A tryptophan on a helix of the UPS-like protein C36.10 from Schizosaccharomyces offers its broad indole ring to a binding partner, with leucines and positively charged side chains nearby. This protein, or possibly one domain of it, is the target of a 68-residue helical minibinder. All structures here are computed, and every effect on binding is a judgement drawn from a predicted interface rather than a measurement.

The target sequence is MKIFESCHLFQYPFEQVSAAHWQKYPNEHATHVIAVDTLDRKVLDNGVLYTERLITCHQALPRWILKLIDGAQDCYIRETSYVDLKARTLTLLTSNLTFSDRLRVDETVTYSPHPELEATVFQQEARIEALACMKRLSNLIEQWSVDGFGKKASRGKEGFESVLEKINMSVFQTRPFGSSEATA

The starting binder is MTDFEIFLKAMAESEEARRELERLWENFAREHGGASRRTFRKFLSYLKRNHPQFLDDEFEDFEYNLFN

The predicted pose of the binder on its target:
């Protein structure tokens, strides 16, 4: 198993970042996200907003890795999210549904307010595990997948910065938020 | 399945291409001192010169990751 970790500071208050998350797709930096479908949404007994989404995207992995794991170019990802307004946290858990018996990618993202700045702390961890028949190559496939994930994660953060900037401009310019383009 | 067969599967666009790559590799390895990582690197160079149809736009990335 290999781990990718990332931390980023968005220069916006938590409430703005949390609200903007739902407009994250589409954006021009995440064209590999084809579709986002809300499967369930409910307020849990503790007041936390739970949302379950199905994300359809072009696979982030190189085609030669996909051939090794008999994966498809299109990947289905399950995302669960927890908005806790009392704790002022947004937590997202994602995992791949497709080819998960050969390669698992489990991601945890948290957004929380910075203790001193008017900013939001983004924390990201991805756990990447090659399973079963790939034992001899598991470390290589995991490392190659971590490298590919890292490139997409960097572009994803750039895309979300762009969304946050556009939302901020739209508030002052009376334009509708977002565009119809798919993003990650 | 050997490591080399796995690498050739990663290169192939089809089952037919995979079988042809395996045949070419078996012949090349037999003529060049056996199946080793060094011989496989030479085989990839041979493919670039003589059978470029098996190489796609990700080949340089694949080759780099295989040997680094």
């Amino acid at each position: 198993m290999k781990i990718f970790e990332s931390c980023h500071l968005f220069q916006y208050p938590f409430e703005q970042v949390s609200a903007a998350h739902w407009q994250k797709y589409p954006n021009e930096h995440a064209t590999h996200v084809i579709a986002v479908d809300t499967l369930d949404r409910k307020v849990l007994d503790n007041g936390v907003l739970y949302t379950e989404r199905l994300i359809t995207c072009h696979q982030a992995l190189p085609r030669w890795i996909l051939k090794l794991i008999d994966g498809a170019q299109d990947c289905y990802i399950r995302e669960t999210s927890y908005v806790d307004l009392k704790a002022r946290t947004l937590t997202l858990l994602t995992s791949n549904l497709t080819f998960s018996d050969r390669l698992r990618v489990d991601e945890t993202v948290t957004y929380s307010p910075h203790p001193e700045l008017e900013a939001t702390v983004f924390q990201q961890e991805a756990r990447i595990e090659a399973l079963a028949c790939m034992k001899r190559l598991s470390n290589l496939i995991e490392q190659w997948s971590v490298d590919g994930f890292g490139k997409k994660a960097s572009r994803g953060k750039e895309g979300f910065e762009s969304v946050l900037e556009k939302i901020n401009m739209s508030v002052f310019q009376t334009r509708p938020f977002g565009s119809s383009e798919a993003t990650a | 399945m050997t490591d080399f067969e796995i690498f050739l599967k990663a290169m192939a666009e089809s089952e037919e291409a995979r079988r042809e790559l395996e045949r070419l590799w078996e012949n090349f390895a037999r003529e060049h001192g056996g199946a080793s990582r060094r011989t496989f690197r030479k085989f990839l160079s041979y493919l670039k010169r003589n059978h470029p149809q098996f190489l796609d736009d990700e080949f340089e990335d694949f080759e780099y990751n295989l040997f680094n």

The binder approaches mainly through its first and fourth helices. On the first, Ile6 and Phe7 lie against target Leu137, and Ala10 against Trp64 and Leu68. On the fourth, Glu58, Asp61, Phe62 and Asn65 gather around target Trp64. Each candidate is made from, and compared with, the reference, meaning the best design so far.

The predicted effect of the swap M11Y on affinity is strongly beneficial. Binder Met11, on the first helix, only grazes target Lys67, whereas Tyr11 rests against Trp64. Binder Lys9 also gains contact with target Leu68, while the backbone hydrogen bond between Ala10 and target Lys67 disappears. The likely explanation is that a broad, rigid ring covers the indole in a way the flexible methionine does not. M11Y is carried into the reference.

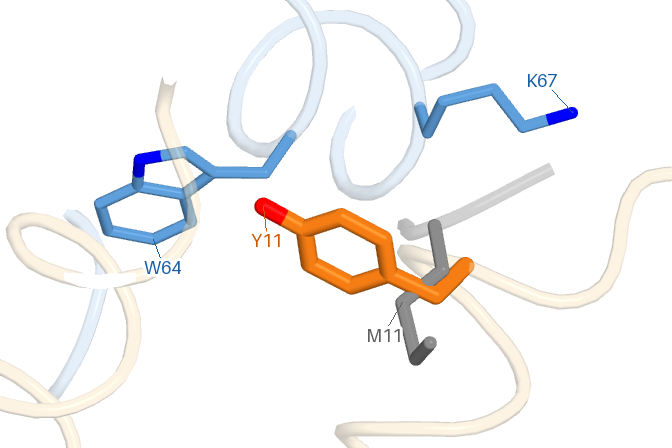
M11Y beside target Trp64 and Lys67, with the old side chain in gray, the new one in orange and target residues in blue. Here and below, any dashes link polar atoms that lie close in one sampled model; a bond that most other predictions lack is treated as absent in the text.

Once A10D and D57S are made together, the modelled interaction with the target is severely undermined. In the reference, binder Ala10 sits against target Trp64 and Leu68, and Asp57, in the loop before the fourth helix, forms a salt bridge with target Arg63. The candidate cannot be placed reliably, so its contacts are unknown. Pressing a carboxylate into a nonpolar patch and removing a charge pair could both be costly, and their effects cannot be separated. Neither swap is kept.

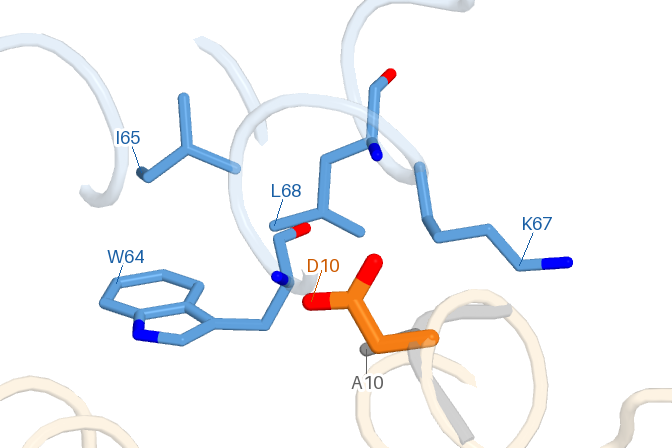
A10D overlaid on the reference pose, with target Trp64, Ile65, Lys67 and Leu68.

Relative to the reference, E58M is predicted to bind far worse. Binder Glu58 lies against target Pro62 and Arg63, hydrogen-bonds to the backbone of Arg63 and Trp64, and forms a salt bridge with Arg63. No dependable bound structure emerges with methionine. It has similar reach but no charge and little capacity for hydrogen bonding, which suggests that the carboxylate is what matters. Glu58 stays.

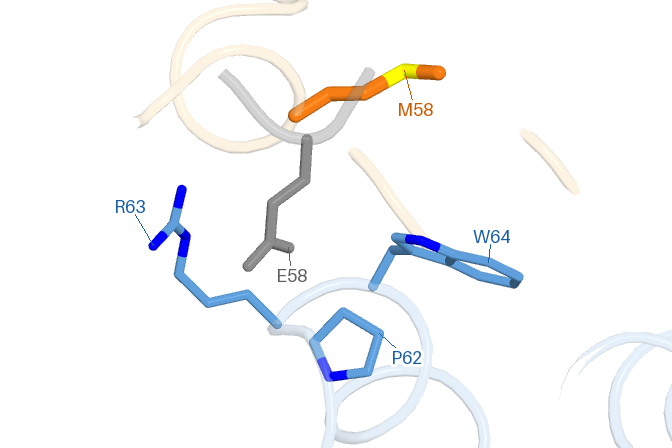
E58M overlaid on the reference pose, with target Pro62, Arg63 and Trp64.

For the F62N candidate, computed affinity falls steeply. Binder Phe62 presses against target Trp64 from the fourth helix, and with asparagine the position of the binder becomes uncertain. A small polar amide is presumably a poor substitute for the nonpolar surface that a phenyl ring presents to the indole. The reference keeps Phe62.

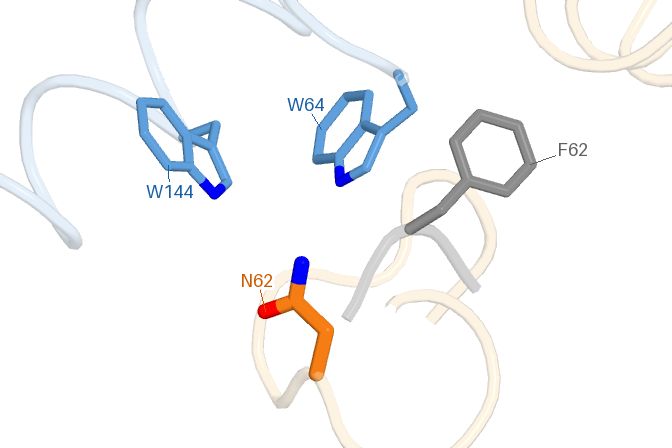
F62N overlaid on the reference pose, with target Trp64 and Trp144.

Our model suggests that I6W combined with A10Y greatly hinders recognition of the target. In the reference, binder Ile6 touches target Leu68 and Leu137, and Ala10, one turn along the helix, touches Trp64 and Leu68. The candidate has no trustworthy binding geometry. Two large rings on this closely fitted face may hold the helix away from the target, although this candidate alone cannot apportion the loss. Both swaps are dropped.

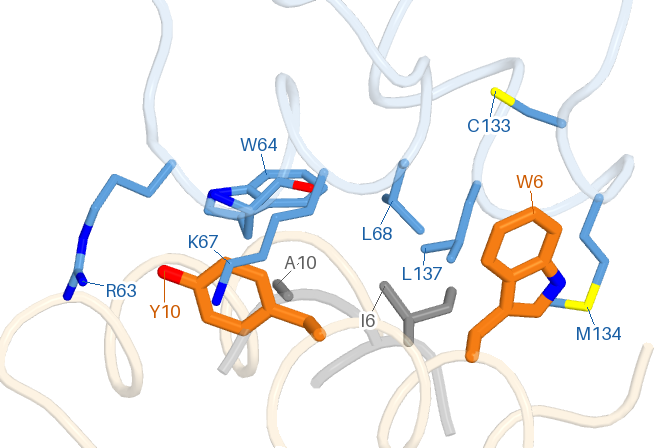
I6W and A10Y among target Arg63, Trp64, Lys67, Leu68, Met134 and Leu137.

With A10Y alone, binding is expected to decrease sharply relative to the reference. The close fit of Ala10 to target Trp64 and Leu68 again gives way to an unresolved complex. This swap is therefore enough to account for the preceding result, leaving the effect of I6W unknown. Both replacements tried at position 10 are larger than alanine, consistent with a space that holds little more than a methyl group. Ala10 remains.

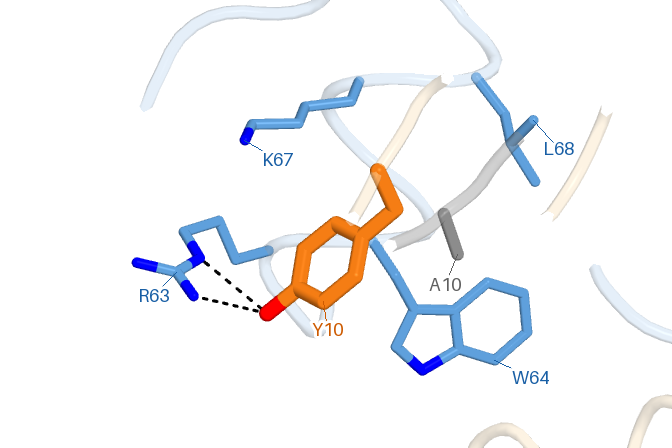
A10Y with target Arg63, Trp64, Lys67 and Leu68.

The computed effect of K9F on affinity is detrimental. Binder Lys9 lays its aliphatic stem against target Leu68 and forms a salt bridge with Asp70. Phe9 keeps the leucine contact but cannot pair with the acid. Elsewhere, binder Ile6 gains contact with target Arg136 and Asp61 with Trp64, while Glu58 loses its hydrogen bond to the Trp64 backbone. Lysine may suit this position because it can serve both a nonpolar and an acidic neighbour, and it is retained.

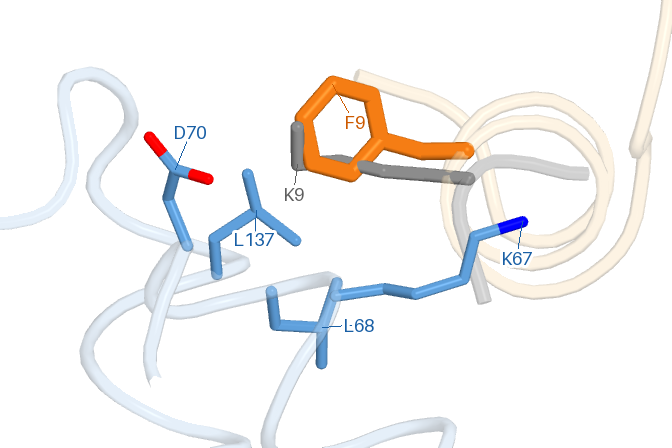
K9F with target Lys67, Leu68, Asp70 and Leu137.

Once Y11L is made, the predicted interaction is badly weakened. The contact between binder Tyr11 and target Trp64 has no clear counterpart, since the leucine candidate does not settle in a credible position. As both methionine and leucine fare much worse than tyrosine, hydrophobicity alone seems insufficient, and the reach or flat face of the ring is probably needed. Tyr11 stays.

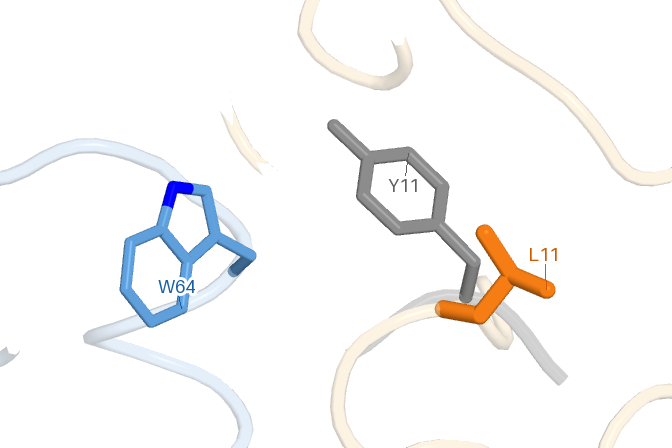
Y11L next to target Trp64.

Relative to the reference, Y11L together with D57S probably binds far worse in the model. The pair removes both the ring against target Trp64 and the salt bridge from Asp57 to target Arg63, and the arrangement of the complex is left in doubt. Because Y11L alone already causes a large predicted loss, the result says little about Asp57. The reference is unchanged.

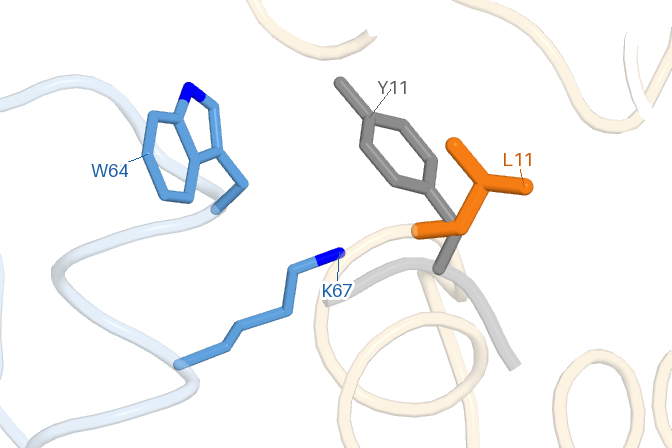
Y11L in the candidate that also carries D57S, with target Trp64 and Lys67.

For the E58F candidate, predicted affinity drops a long way. Phenylalanine can supply neither the salt bridge that Glu58 makes with target Arg63 nor its hydrogen bonds to the target backbone, and no reliable complex is obtained. Taken with E58M, this suggests that nonpolar surface, whether flexible or aromatic, cannot replace those polar interactions. The swap is discarded.

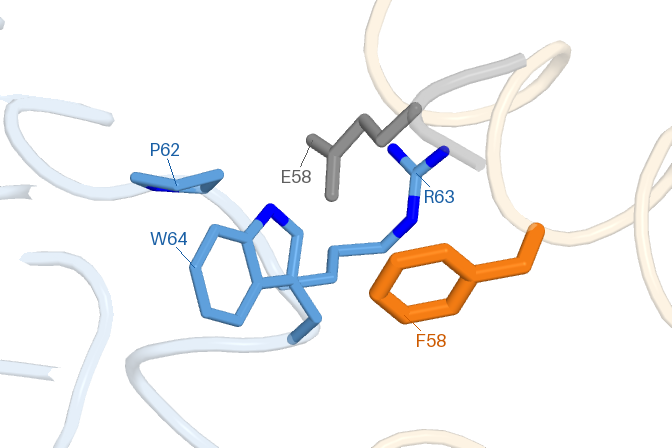
E58F overlaid on the reference pose, with target Pro62, Arg63 and Trp64.

Our model suggests that E58P with F62Y strongly impairs recognition. Binder Glu58 and Phe62 normally meet target Arg63 and Trp64, but the new contacts cannot be established. Proline removes the carboxylate and constrains the backbone, while tyrosine adds a hydroxyl to the ring at position 62. The other swaps at position 58 make proline a plausible cause, but F62Y is not tested separately. Neither is carried forward.

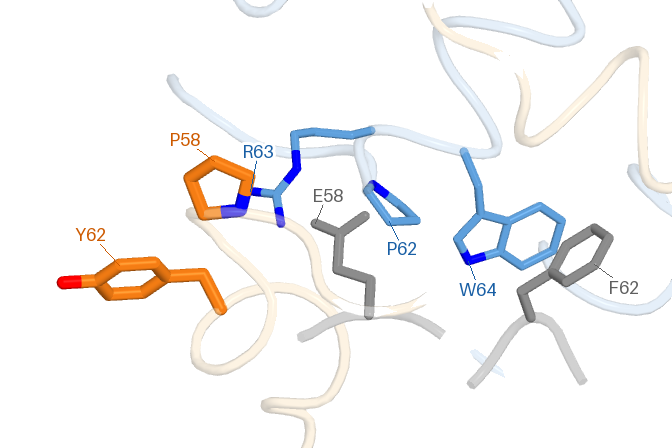
E58P and F62Y overlaid on the reference pose, with target Pro62, Arg63 and Trp64.

With N65Q, binding is expected to stay about level with the reference. Binder Asn65, on the fourth helix, touches target Trp64 and Trp144. The longer Gln65 keeps these contacts and adds a hydrogen bond to target Asp147, while Glu58 loses its bond to the Trp64 backbone. The changes may offset each other, or the new bond may be worth little in competition with water. The reference keeps Asn65.

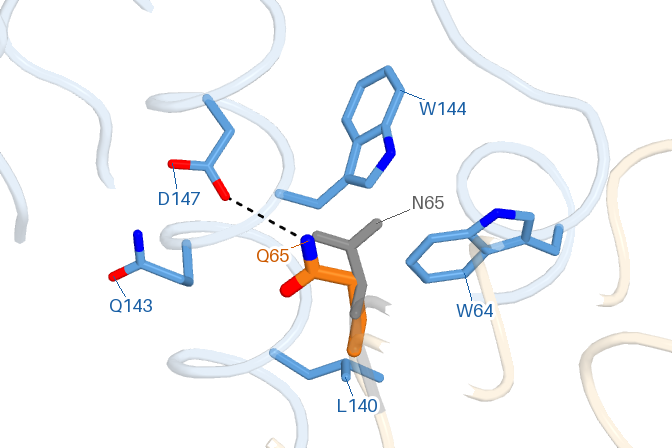
N65Q with target Trp64, Leu140, Gln143, Trp144 and Asp147.

The predicted effect of N65Y on affinity is beneficial. Where Asn65 touches only the target tryptophans, Tyr65 also lies against Leu140, Gln143 and Asp147, and hydrogen-bonds to Asp147. Binder Glu13 gains a salt bridge with target Lys67, and Leu66 a backbone hydrogen bond with Arg136, while Glu58 again loses its bond to Trp64. Since glutamine also bonds to Asp147 without benefit, the gain probably comes from the ring covering more of the target, perhaps helped by the new contacts elsewhere. N65Y joins the reference.

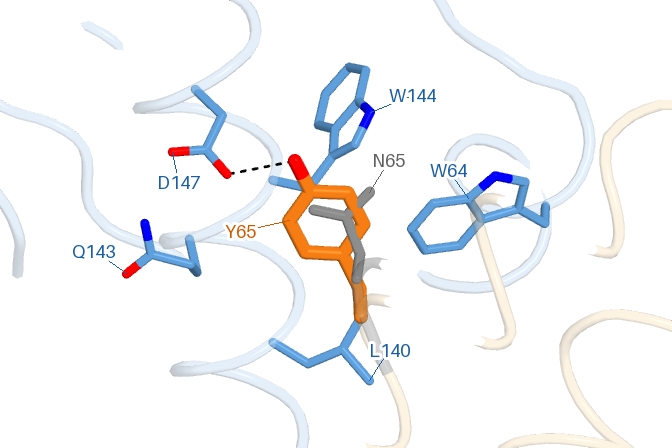
N65Y with target Trp64, Leu140, Gln143, Trp144 and Asp147.

Once D61E is made, the modelled interaction is preserved much as in the reference. Binder Asp61 only brushes target Trp64, whereas the longer Glu61 touches and hydrogen-bonds to both Trp64 and Trp144. Glu58 also recovers its bond to the Trp64 backbone. The contacts do not explain why these additions bring no gain, and the candidate is not adopted.

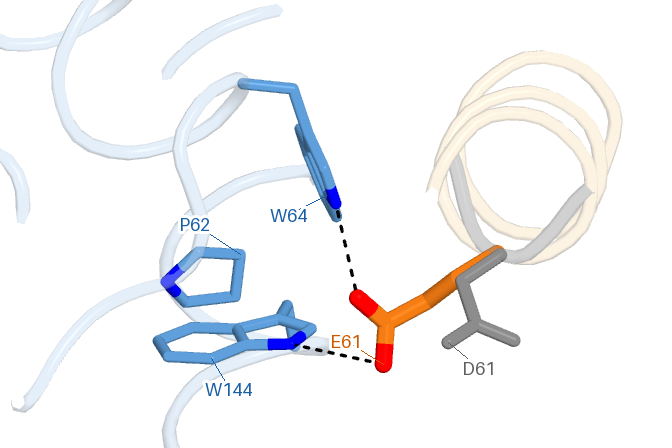
D61E with target Pro62, Trp64 and Trp144.

Relative to the reference, T2D together with D61E is predicted to bind better. Binder Thr2, at the start of the first helix, has no lasting contact, whereas Asp2 lies against target Met134, which binder Met1 releases. Glu61 touches and hydrogen-bonds to Trp64, and binder Lys9 gains contact with target Leu137. As D61E alone is neutral, T2D appears to make the difference, though it may need its partner. Aspartate often stabilizes the beginning of a helix, which could matter more than its unremarkable pairing with methionine. Both swaps are kept.

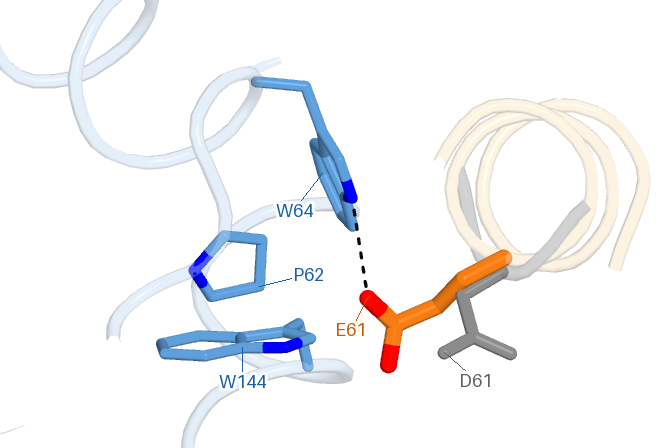
D61E in the candidate that also carries T2D, with target Pro62, Trp64 and Trp144.

The best design overall thus carries T2D, M11Y, D61E and N65Y. Its interface is modelled with confidence, and it is predicted to bind far better than the starting binder.

Its sequence is MDDFEIFLKAYAESEEARRELERLWENFAREHGGASRRTFRKFLSYLKRNHPQFLDDEFEEFEYYLFN

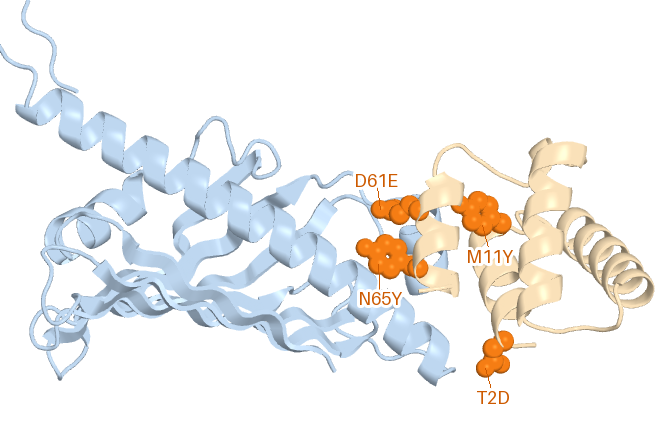
The final complex, with the target in pale blue, the binder in pale orange and the side chains that differ from the start as orange spheres.

The predictions favor a binder that surrounds target Trp64, with aromatic rings at binder positions 11 and 62 and a small alanine at position 10. They favor a tyrosine at 65 that extends toward target Leu140, Trp144 and Asp147, and a glutamate at 58 that engages both the charge and the backbone of Arg63. Lysine is preferred to phenylalanine at 9, and Asp2 with Glu61 is favored as a pair. Binder Ile6 against target Leu137, Asp3 against Arg136, and Asp56 and Asp57 against Arg63 complete the modelled interface, although their individual worth is untested, as is the cost of binder Arg37 lying near the like-charged Arg136. The predictions argue against bulk at position 10, aliphatic side chains at 11, nonpolar replacements at 58 and a small polar residue at 62, and they show that an added hydrogen bond need not by itself raise computed affinity.